Design review: a minibinder for restriction endonuclease subunit S

Target, restriction endonuclease subunit S from Prevotellaceae (possibly one domain of it): MIVADFRFAYNPARINVGSIAMYTGEKPCMISSLYVCFKTTKEVNNEWLMQLLKTPKMNYYYNVNGEGGVRVYLFYPNFARIRMSIPKIEEQKKIAKLLNLIDERIATQSKIIEDLKKLKSAIVEKVFCSPNQEYPMCRIEGFEQALSTYKMSDFSSRIATKNKDSKCSLVLTIAAQYGLVNRVFSSLYQI

Starting minibinder, 64 residues: SKAIADVAEMIELMFELFPFTDEQRRQTREAFARAVKTAKETGDEQNGLLTPEVMGLLQKVVNS

In silico complex, binder last:
């Protein structure tokens, strides 16, 4: 079990089907050493990064940087060298806030879920760069600078600390639609 | 309510991100105000705020 000083975890055998999530809790937690865990630097807003990592554009890079035939396996060194264009932290926060507000509406408004998903998909297409782009299609008002390009390893570090003294009792797993969930309740989140 | 405040913030962030004209912003704010009034009258503030009228106005600019 890996004990939390991480904010992110992914299943390297399942990242291309959505097995990547962010820990938002405050309690010490642990997760199976099956998962690759990492944390970020202050230049990256974690909510913005979580939104980016779940995009179809990023999923393409998981597939092309993964190894194996039928089942793609994304080793950390290959994940760590993936490049992305990153705006200034204040723009990241506004984009993340917008996308999270839309996600909250998707979770609560059954009648317009399909329209909200389409709206979110259109926004995501326009605010996250394709590879080798430094200008997304749309910018928050007041932000005009080219985005800076970094590797994942430029702003994140792998965490592999073990639960030596059983000091952490909260055990998590990843449910693709719901993120990190308590393993005791994971059967409630069947996909 | 929190739902009203959240949707209002979502709309204003959309105005910062996409090239809404002043008329489109006015129309969208007015449509939202009508949605809020109806949602309060019907007791559906959680699910009634993003009406077809509001969504259509947002999607029109996003998809243009």
């Amino acid at each position: 079990m890996i004990v939390a000083d991480f904010r992110f975890a992914y299943n390297p055998a399942r990242i291309n089907v959505g097995s990547i999530a962010m820990y938002t809790g405050e309690k010490p937690c642990m997760i199976s050493s099956l998962y690759v865990c990492f944390k970020t630097t202050k230049e990256v807003n974690n909510e913005w990064l979580m939104q980016l990592l779940k995009t179809p554009k990023m999923n393409y890079y998981y597939n092309v940087n993964g190894e194996g035939g039928v089942r793609v396996y994304l080793f950390y060194p290959n994940f760590a060298r993936i490049r992305m264009s990153i705006p200034k932290i204040e723009e990241q926060k506004k984009i993340a806030k917008l996308l999270n507000l839309i996600d909250e509406r998707i979770a609560t408004q059954s009648k317009i879920i399909e329209d909200l998903k389409k709206l979110k998909s259109a926004i995501v297409e326009k605010v996250f760069c394709s590879p080798n782009q430094e200008y997304p299609m749309c910018r928050i008002e007041g932000f005009e600078q080219a985005l800076s390009t970094y590797k994942m390893s430029d702003f994140s570090s792998r965490i592999a600390t073990k639960n030596k003294d059983s000091k952490c009792s909260l055990v998590l797993t990843i449910a693709a639609q719901y993120g990190l969930v308590n393993r005791v309740f994971s059967s409630l989140y069947q996909i | 309510s929190k739902a009203i405040a959240d949707v209002a913030e979502m709309i204003e962030l959309m105005f910062e991100l996409f090239p809404f004209t002043d008329e489109q912003r006015r129309q969208t704010r007015e449509a939202f105000a009508r949605a809020v009034k109806t949602a309060k009258e019907t007791g559906d503030e959680q699910n009634g705020l993003l009406t077809p009228e509001v969504m259509g106005l947002l999607q029109k600019v996003v998809n243009s």

The site is a mostly helical stretch of the target from Lys94 to Val127, with a loop at Gln109 to Ile112, plus another loop at Cys138 to Glu141. It mixes hydrophobic residues such as Leu98, Leu101 and Leu119 with charged ones such as Lys94, Glu104 and Arg105. The binder meets it with helices 1 and 3 and with loop residues.

All effects on binding here are computed judgments of a predicted interface, and neither structures nor outcomes are measured. Each candidate is made from, and compared with, the incumbent, the best design so far.

1. Binder Glu16 to Trp leaves the modelled interface about as good as before. This helix 1 position gives up a salt bridge to target Lys94 and packing against Ile140, but keeps its backbone hydrogen bond with Glu141. Binder Val62 gains contact with target Ala122, which may compensate. The starting design remains the incumbent.

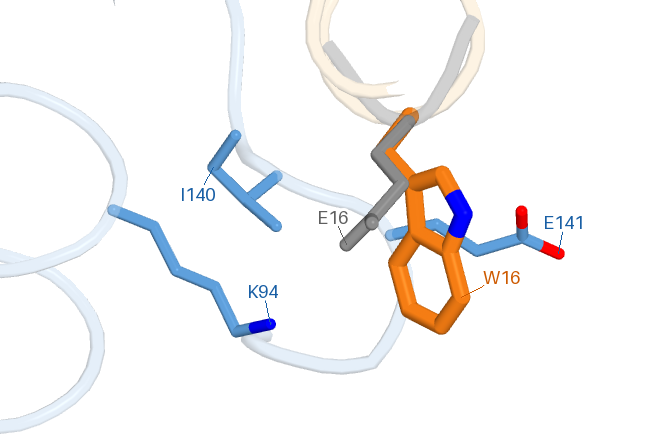
Glu16 to Trp, with the old side chain gray, the new one orange, and target Lys94, Ile140 and Glu141 blue. The close-ups each come from a single predicted structure, whose polar contacts are dashed; the discussion ignores those that don't recur across predictions.

2. Binder Leu50 to Phe with Asn63 to Val is predicted to destabilize the complex. Loop residue Leu50 lies against target Arg105, Gln109, Ile112 and Leu116, while binder Asn63, in helix 3, only grazes target Ala122 and Lys126. The candidate cannot be placed reliably, and the effects of the edits are not separated.

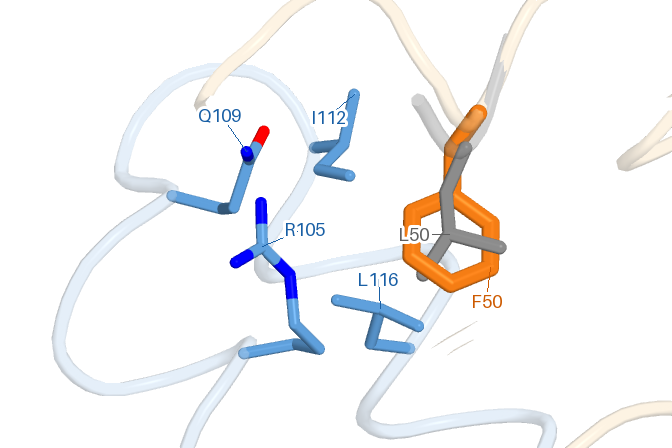
Leu50 to Phe beside target Arg105, Gln109, Ile112 and Leu116.

3. With binder Leu13 to Phe, the modelled interaction gets weaker. The leucine, in helix 1, rests against target Lys94, Lys97 and Leu98. An aromatic ring may be too bulky there, though no dependable bound structure is available to show it.

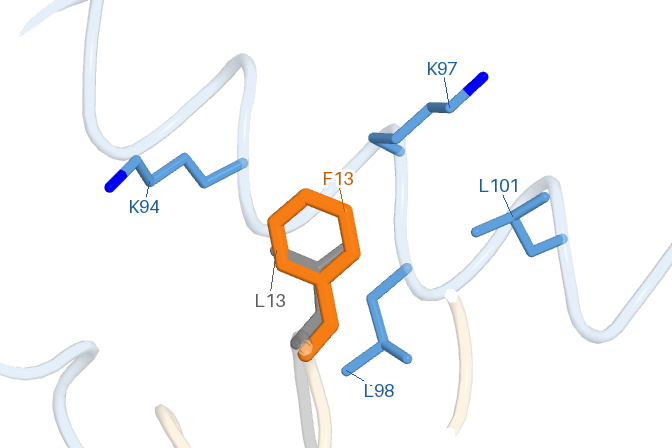
Leu13 to Phe near target Lys94, Lys97, Leu98 and Leu101.

4. Binder Asp6 to Thr with Leu49 to Asn is expected to reduce affinity greatly. Asp6, in helix 1, touches target Leu101 and sits near the like-charged Glu104, while binder loop residue Leu49 brushes target Gln109. Removing a repulsion would ordinarily help, so the old contacts do not explain the result, and the new ones are uncertain.

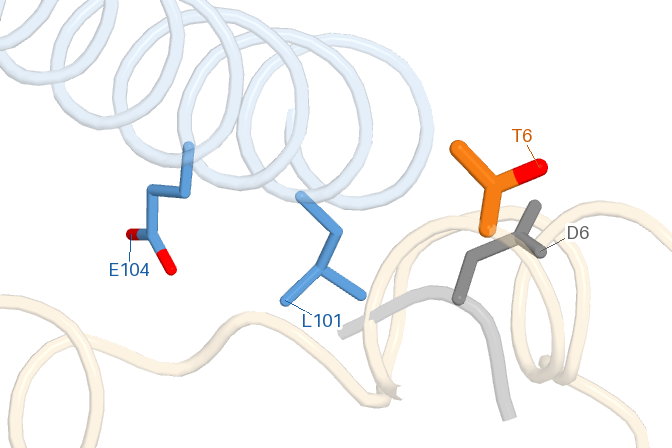
Asp6 to Thr beside target Leu101 and Glu104.

5. When binder Leu13 to Phe is combined with Leu50 to Phe, the modelled interface deteriorates sharply. Both packed leucines give way to larger, rigid rings, and no trustworthy binding geometry emerges. Crowding is a plausible cause.

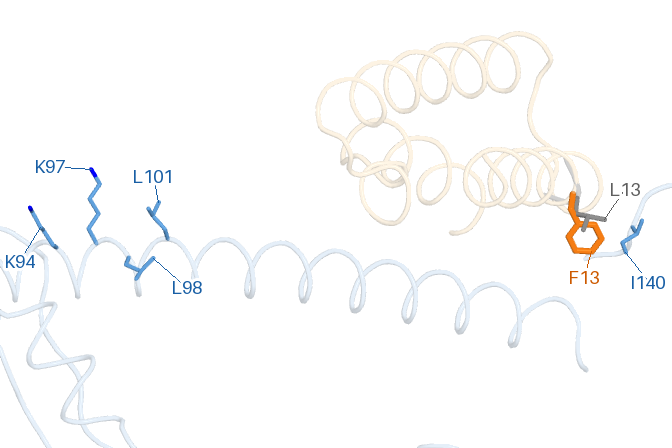
Leu13 to Phe among target Lys94, Lys97, Leu98, Leu101 and Ile140.

6. Binder Leu50 to Phe alone is predicted to destabilize the complex severely. The binder's placement is again uncertain, and the space by target Ile112 and Leu116 seems to suit leucine better than a flat ring. This edit could account for the losses in candidates 2 and 5, although the milder loss in candidate 2 is unexplained.

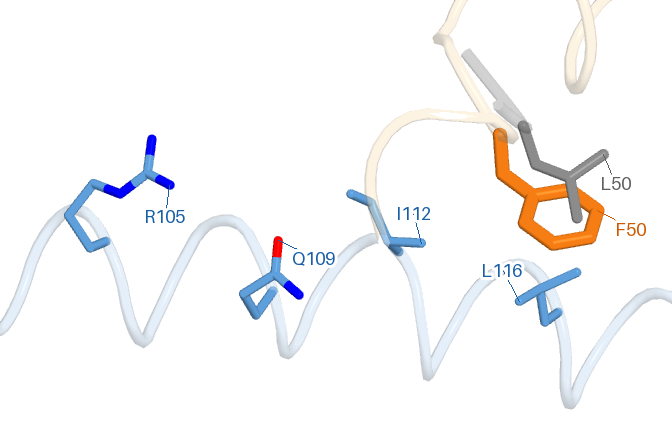
Leu50 to Phe with target Arg105, Gln109, Ile112 and Leu116.

7. With binder Gln46 to Glu and Asn47 to Asp, the modelled interaction gets much stronger. Where Gln46 only skims the target, Glu46 forms a salt bridge and a backbone hydrogen bond with target Arg105. Its loop neighbour at position 47 trades a backbone hydrogen bond to target Gln109 for bonds to the backbone and side chain of Ser110. Binder Gln59 loses its bond to the backbone of target Asp115. Carboxylates probably suit this patch of positive charge and hydrogen bond donors, though neither edit can be credited alone. Both are carried forward.

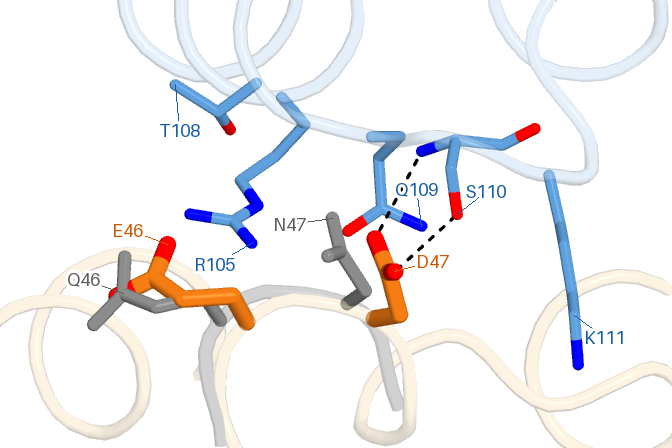
Gln46 to Glu and Asn47 to Asp near target Arg105, Gln109, Ser110 and Lys111.

8. Binder Met10 to Val with Phe18 to Val is expected to reduce affinity substantially. In helix 1, Val10 retains the methionine's contacts with target Leu98, Leu101 and Ile102. In the following loop, Val18 loses the ring's hold on target Ile123, Lys126 and Cys138, the likelier cause, although it is not isolated. A new salt bridge from binder Asp44 to target Lys111 does not make up the difference.

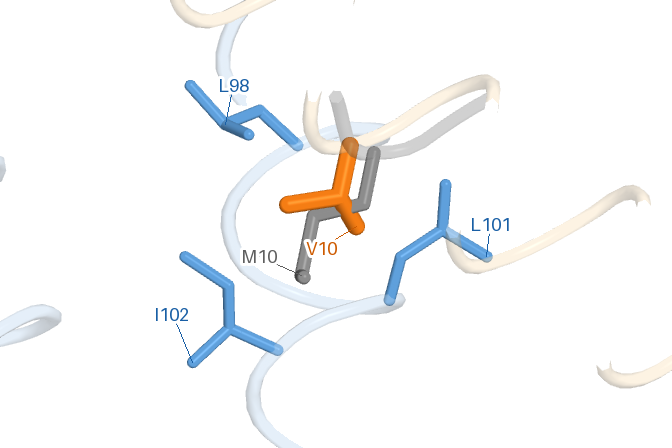
Met10 to Val beside target Leu98, Leu101 and Ile102.

9. The edit of binder Met55 to Leu makes the modelled interface deteriorate badly. From helix 3, methionine spans target Ile112, Asp115, Leu116 and Leu119, whereas leucine reaches only Ile112. Binder Glu46 also loses its salt bridge, though binder Gln59 gains contacts. Length and flexibility appear to matter here as well as hydrophobicity.

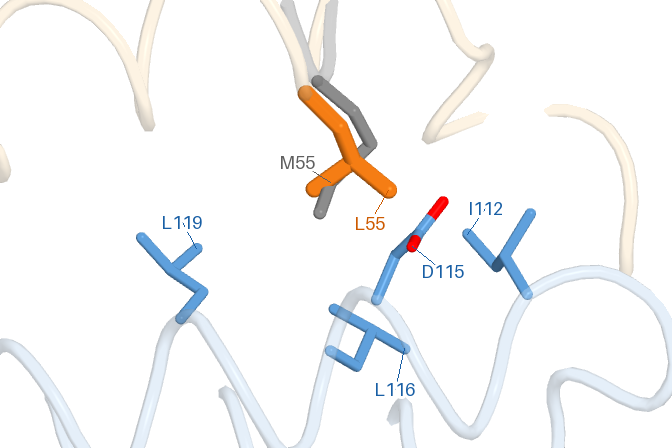
Met55 to Leu near target Ile112, Asp115, Leu116 and Leu119.

10. Binder Ala3 to Pro is predicted to stabilize the complex. Either residue, early in helix 1, makes only glancing contact with target Arg105, so direct contacts do not explain the gain. Binder Asp47 now nestles against target Ser110, perhaps through a small shift in seating. This candidate becomes the incumbent.

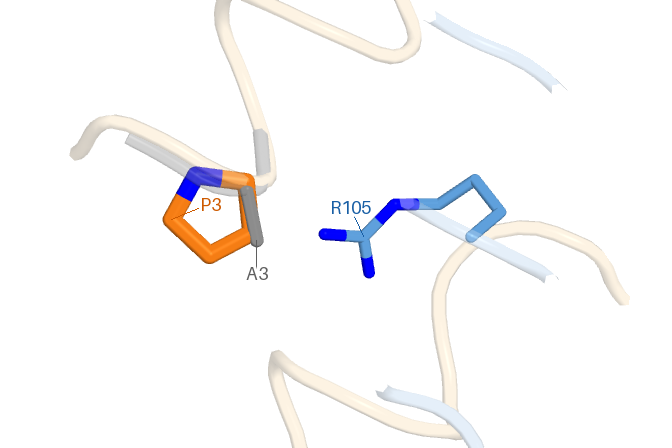
Ala3 to Pro beside target Arg105.

11. With binder Glu16 to Tyr, the modelled interaction gets much weaker. The backbone bond to target Glu141 survives, but the Lys94 salt bridge and the packing against Lys94 and Ile140 go. Trp gives up similar contacts harmlessly in the starting design, so other changes may matter: here binder Leu13 and Asp47 also stop packing against target Lys94 and Ser110, respectively.

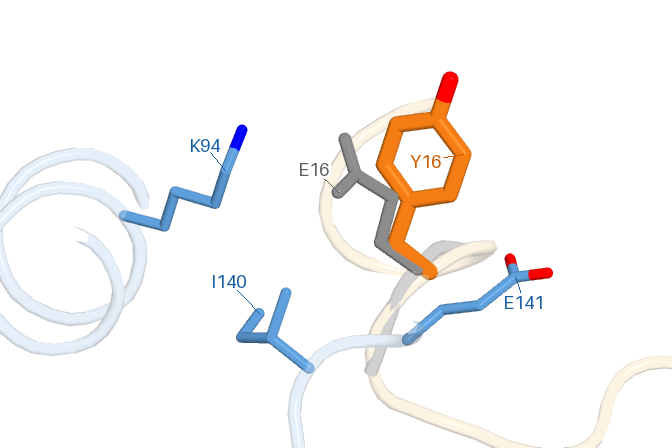
Glu16 to Tyr near target Lys94, Ile140 and Glu141.

12. Binder Met10 to Ile with Glu46 to Trp is predicted to destabilize the complex strongly. Ile10 keeps target Leu101 and Ile102 and exchanges Arg105 for Leu98. Trp46 keeps the backbone bond to target Arg105 but cannot form the salt bridge. The lost charge pair is a reasonable suspect, but either edit could contribute.

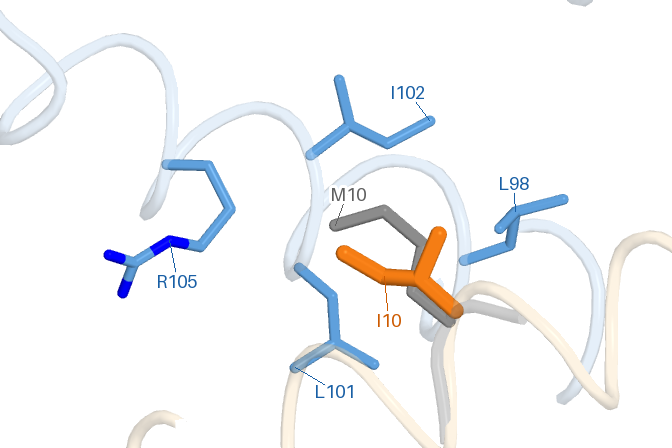
Met10 to Ile among target Leu98, Leu101, Ile102 and Arg105.

13. Binder Gln59 to Asn is expected to reduce affinity sharply. This helix 3 glutamine lightly touches target Asp115 and Leu119, and the shorter amide grazes only Leu119. Binder Glu16 and Asp47 lose packing against target Lys94 and Ser110, but the local contacts hardly explain so large an effect.

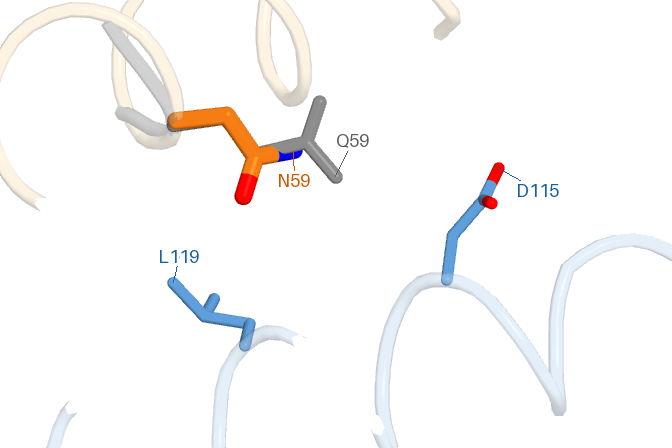
Gln59 to Asn beside target Asp115 and Leu119.

14. Binder Pro3 to Val leaves predicted affinity essentially unchanged. Valine has the same marginal contact with target Arg105, and the result suggests that the gain over alanine does not require proline's ring. The incumbent keeps Pro3.

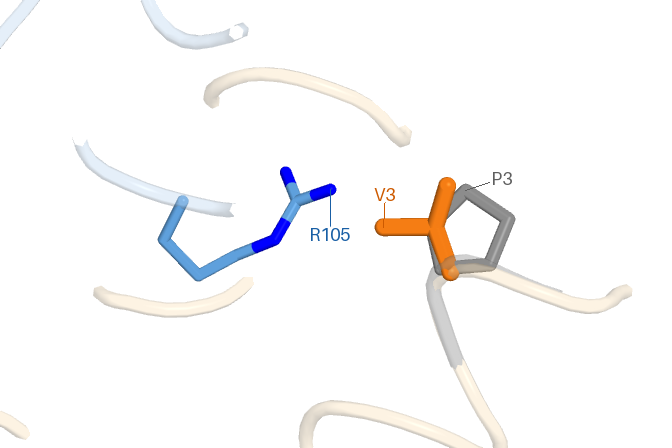
Pro3 to Val near target Arg105.

15. With binder Asp47 to Glu and Leu50 to Met, the modelled interface deteriorates. Glu47 still hydrogen bonds to target Ser110 and adds a backbone bond to Gln109, but neither packs against Ser110 nor bonds to its backbone. Met50 adds target Ile112 to the incumbent's Arg105 contact, while binder Glu46 loses its salt bridge. The longer side chains may displace the loop, with each edit's share unknown.

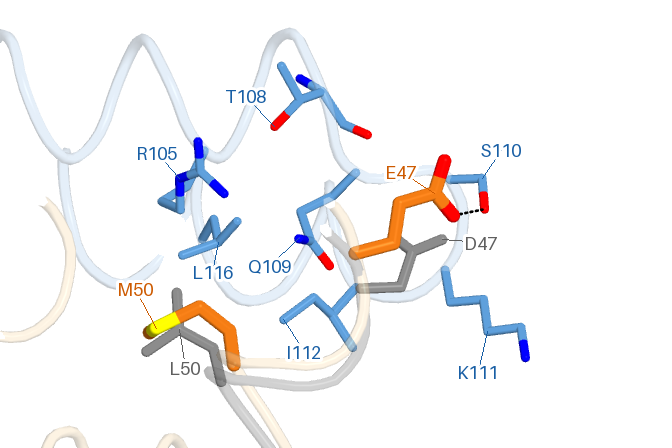
Asp47 to Glu and Leu50 to Met near target Arg105, Gln109, Ser110 and Ile112.

16. Binder Lys2 to Glu with Val54 to Ile makes the modelled interaction far weaker. Reversing the charge in helix 1 removes the salt bridge to target Glu104 and may introduce repulsion. Binder position 54, in helix 3, has no lasting target contact in either form, so the reversal is the more probable cause, though untested alone.

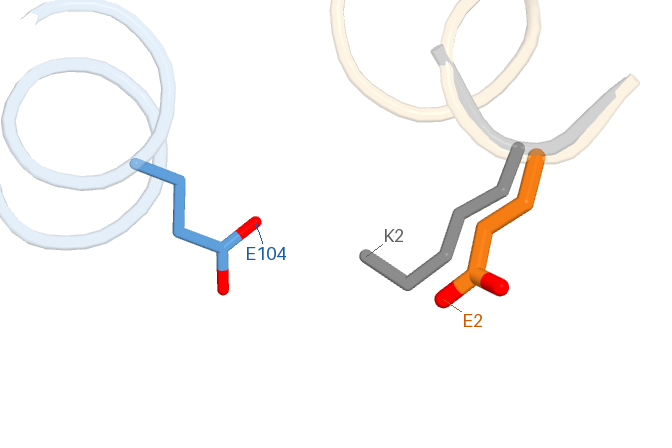
Lys2 to Glu beside target Glu104.

17. Binder Glu16 to Ile is predicted to destabilize the complex greatly. Isoleucine preserves packing against target Ile140 and the backbone bond with Glu141, but loses Lys94 entirely. Binder Asp47 also loses part of its grip on target Ser110. Given the neutral Trp result, the cost may depend on that distant change or on the newer incumbent as much as on the salt bridge.

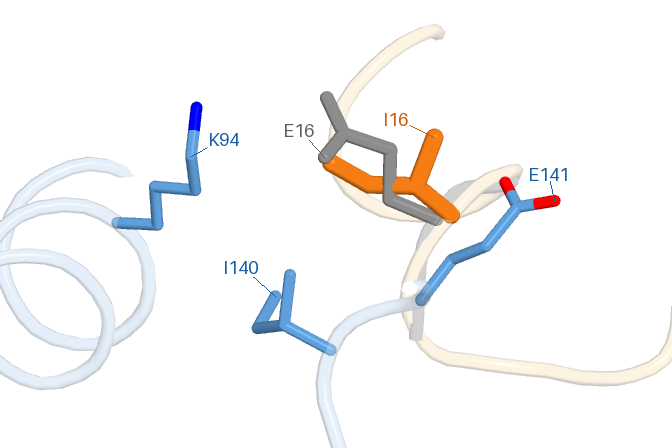
Glu16 to Ile near target Lys94, Ile140 and Glu141.

The best design is candidate 10, carrying Ala3 to Pro, Gln46 to Glu and Asn47 to Asp. Its interface is confidently predicted, and its expected affinity is far above that of the start.

Final sequence: SKPIADVAEMIELMFELFPFTDEQRRQTREAFARAVKTAKETGDEEDGLLTPEVMGLLQKVVNS

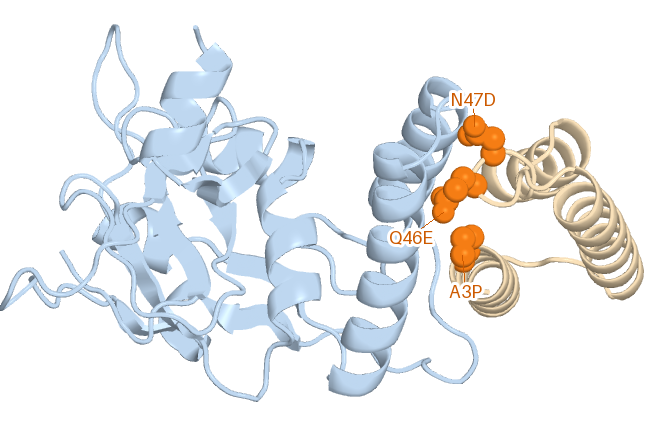
The final complex, with the target pale blue, the binder pale orange, and side chains that differ from the start as orange spheres.

The predictions favor a hydrophobic binder face supported by matched charges. Binder Met10, Leu13 and Met14 cover the target around Leu98 and Leu101, binder Leu17 and Phe18 reach target Val127, Ile123 and Cys138, and a long, flexible Met55 on the binder spans target Ile112 to Leu119. The clearest gain comes from an acidic binder loop, with Glu46 facing target Arg105 and the shorter Asp47 facing target Ser110. The predictions also favor keeping binder Lys2 opposite target Glu104, binder Glu16 opposite target Lys94, Gln at binder position 59, and Pro or Val at position 3.

On the binder, they disfavor Phe at 13 or 50, Leu at 55, Asn at 59, and Tyr or Ile at 16. On the weaker evidence of paired edits, they also argue against shrinking Phe18, reversing the charge of Lys2, removing the charge of Glu46 or lengthening Asp47.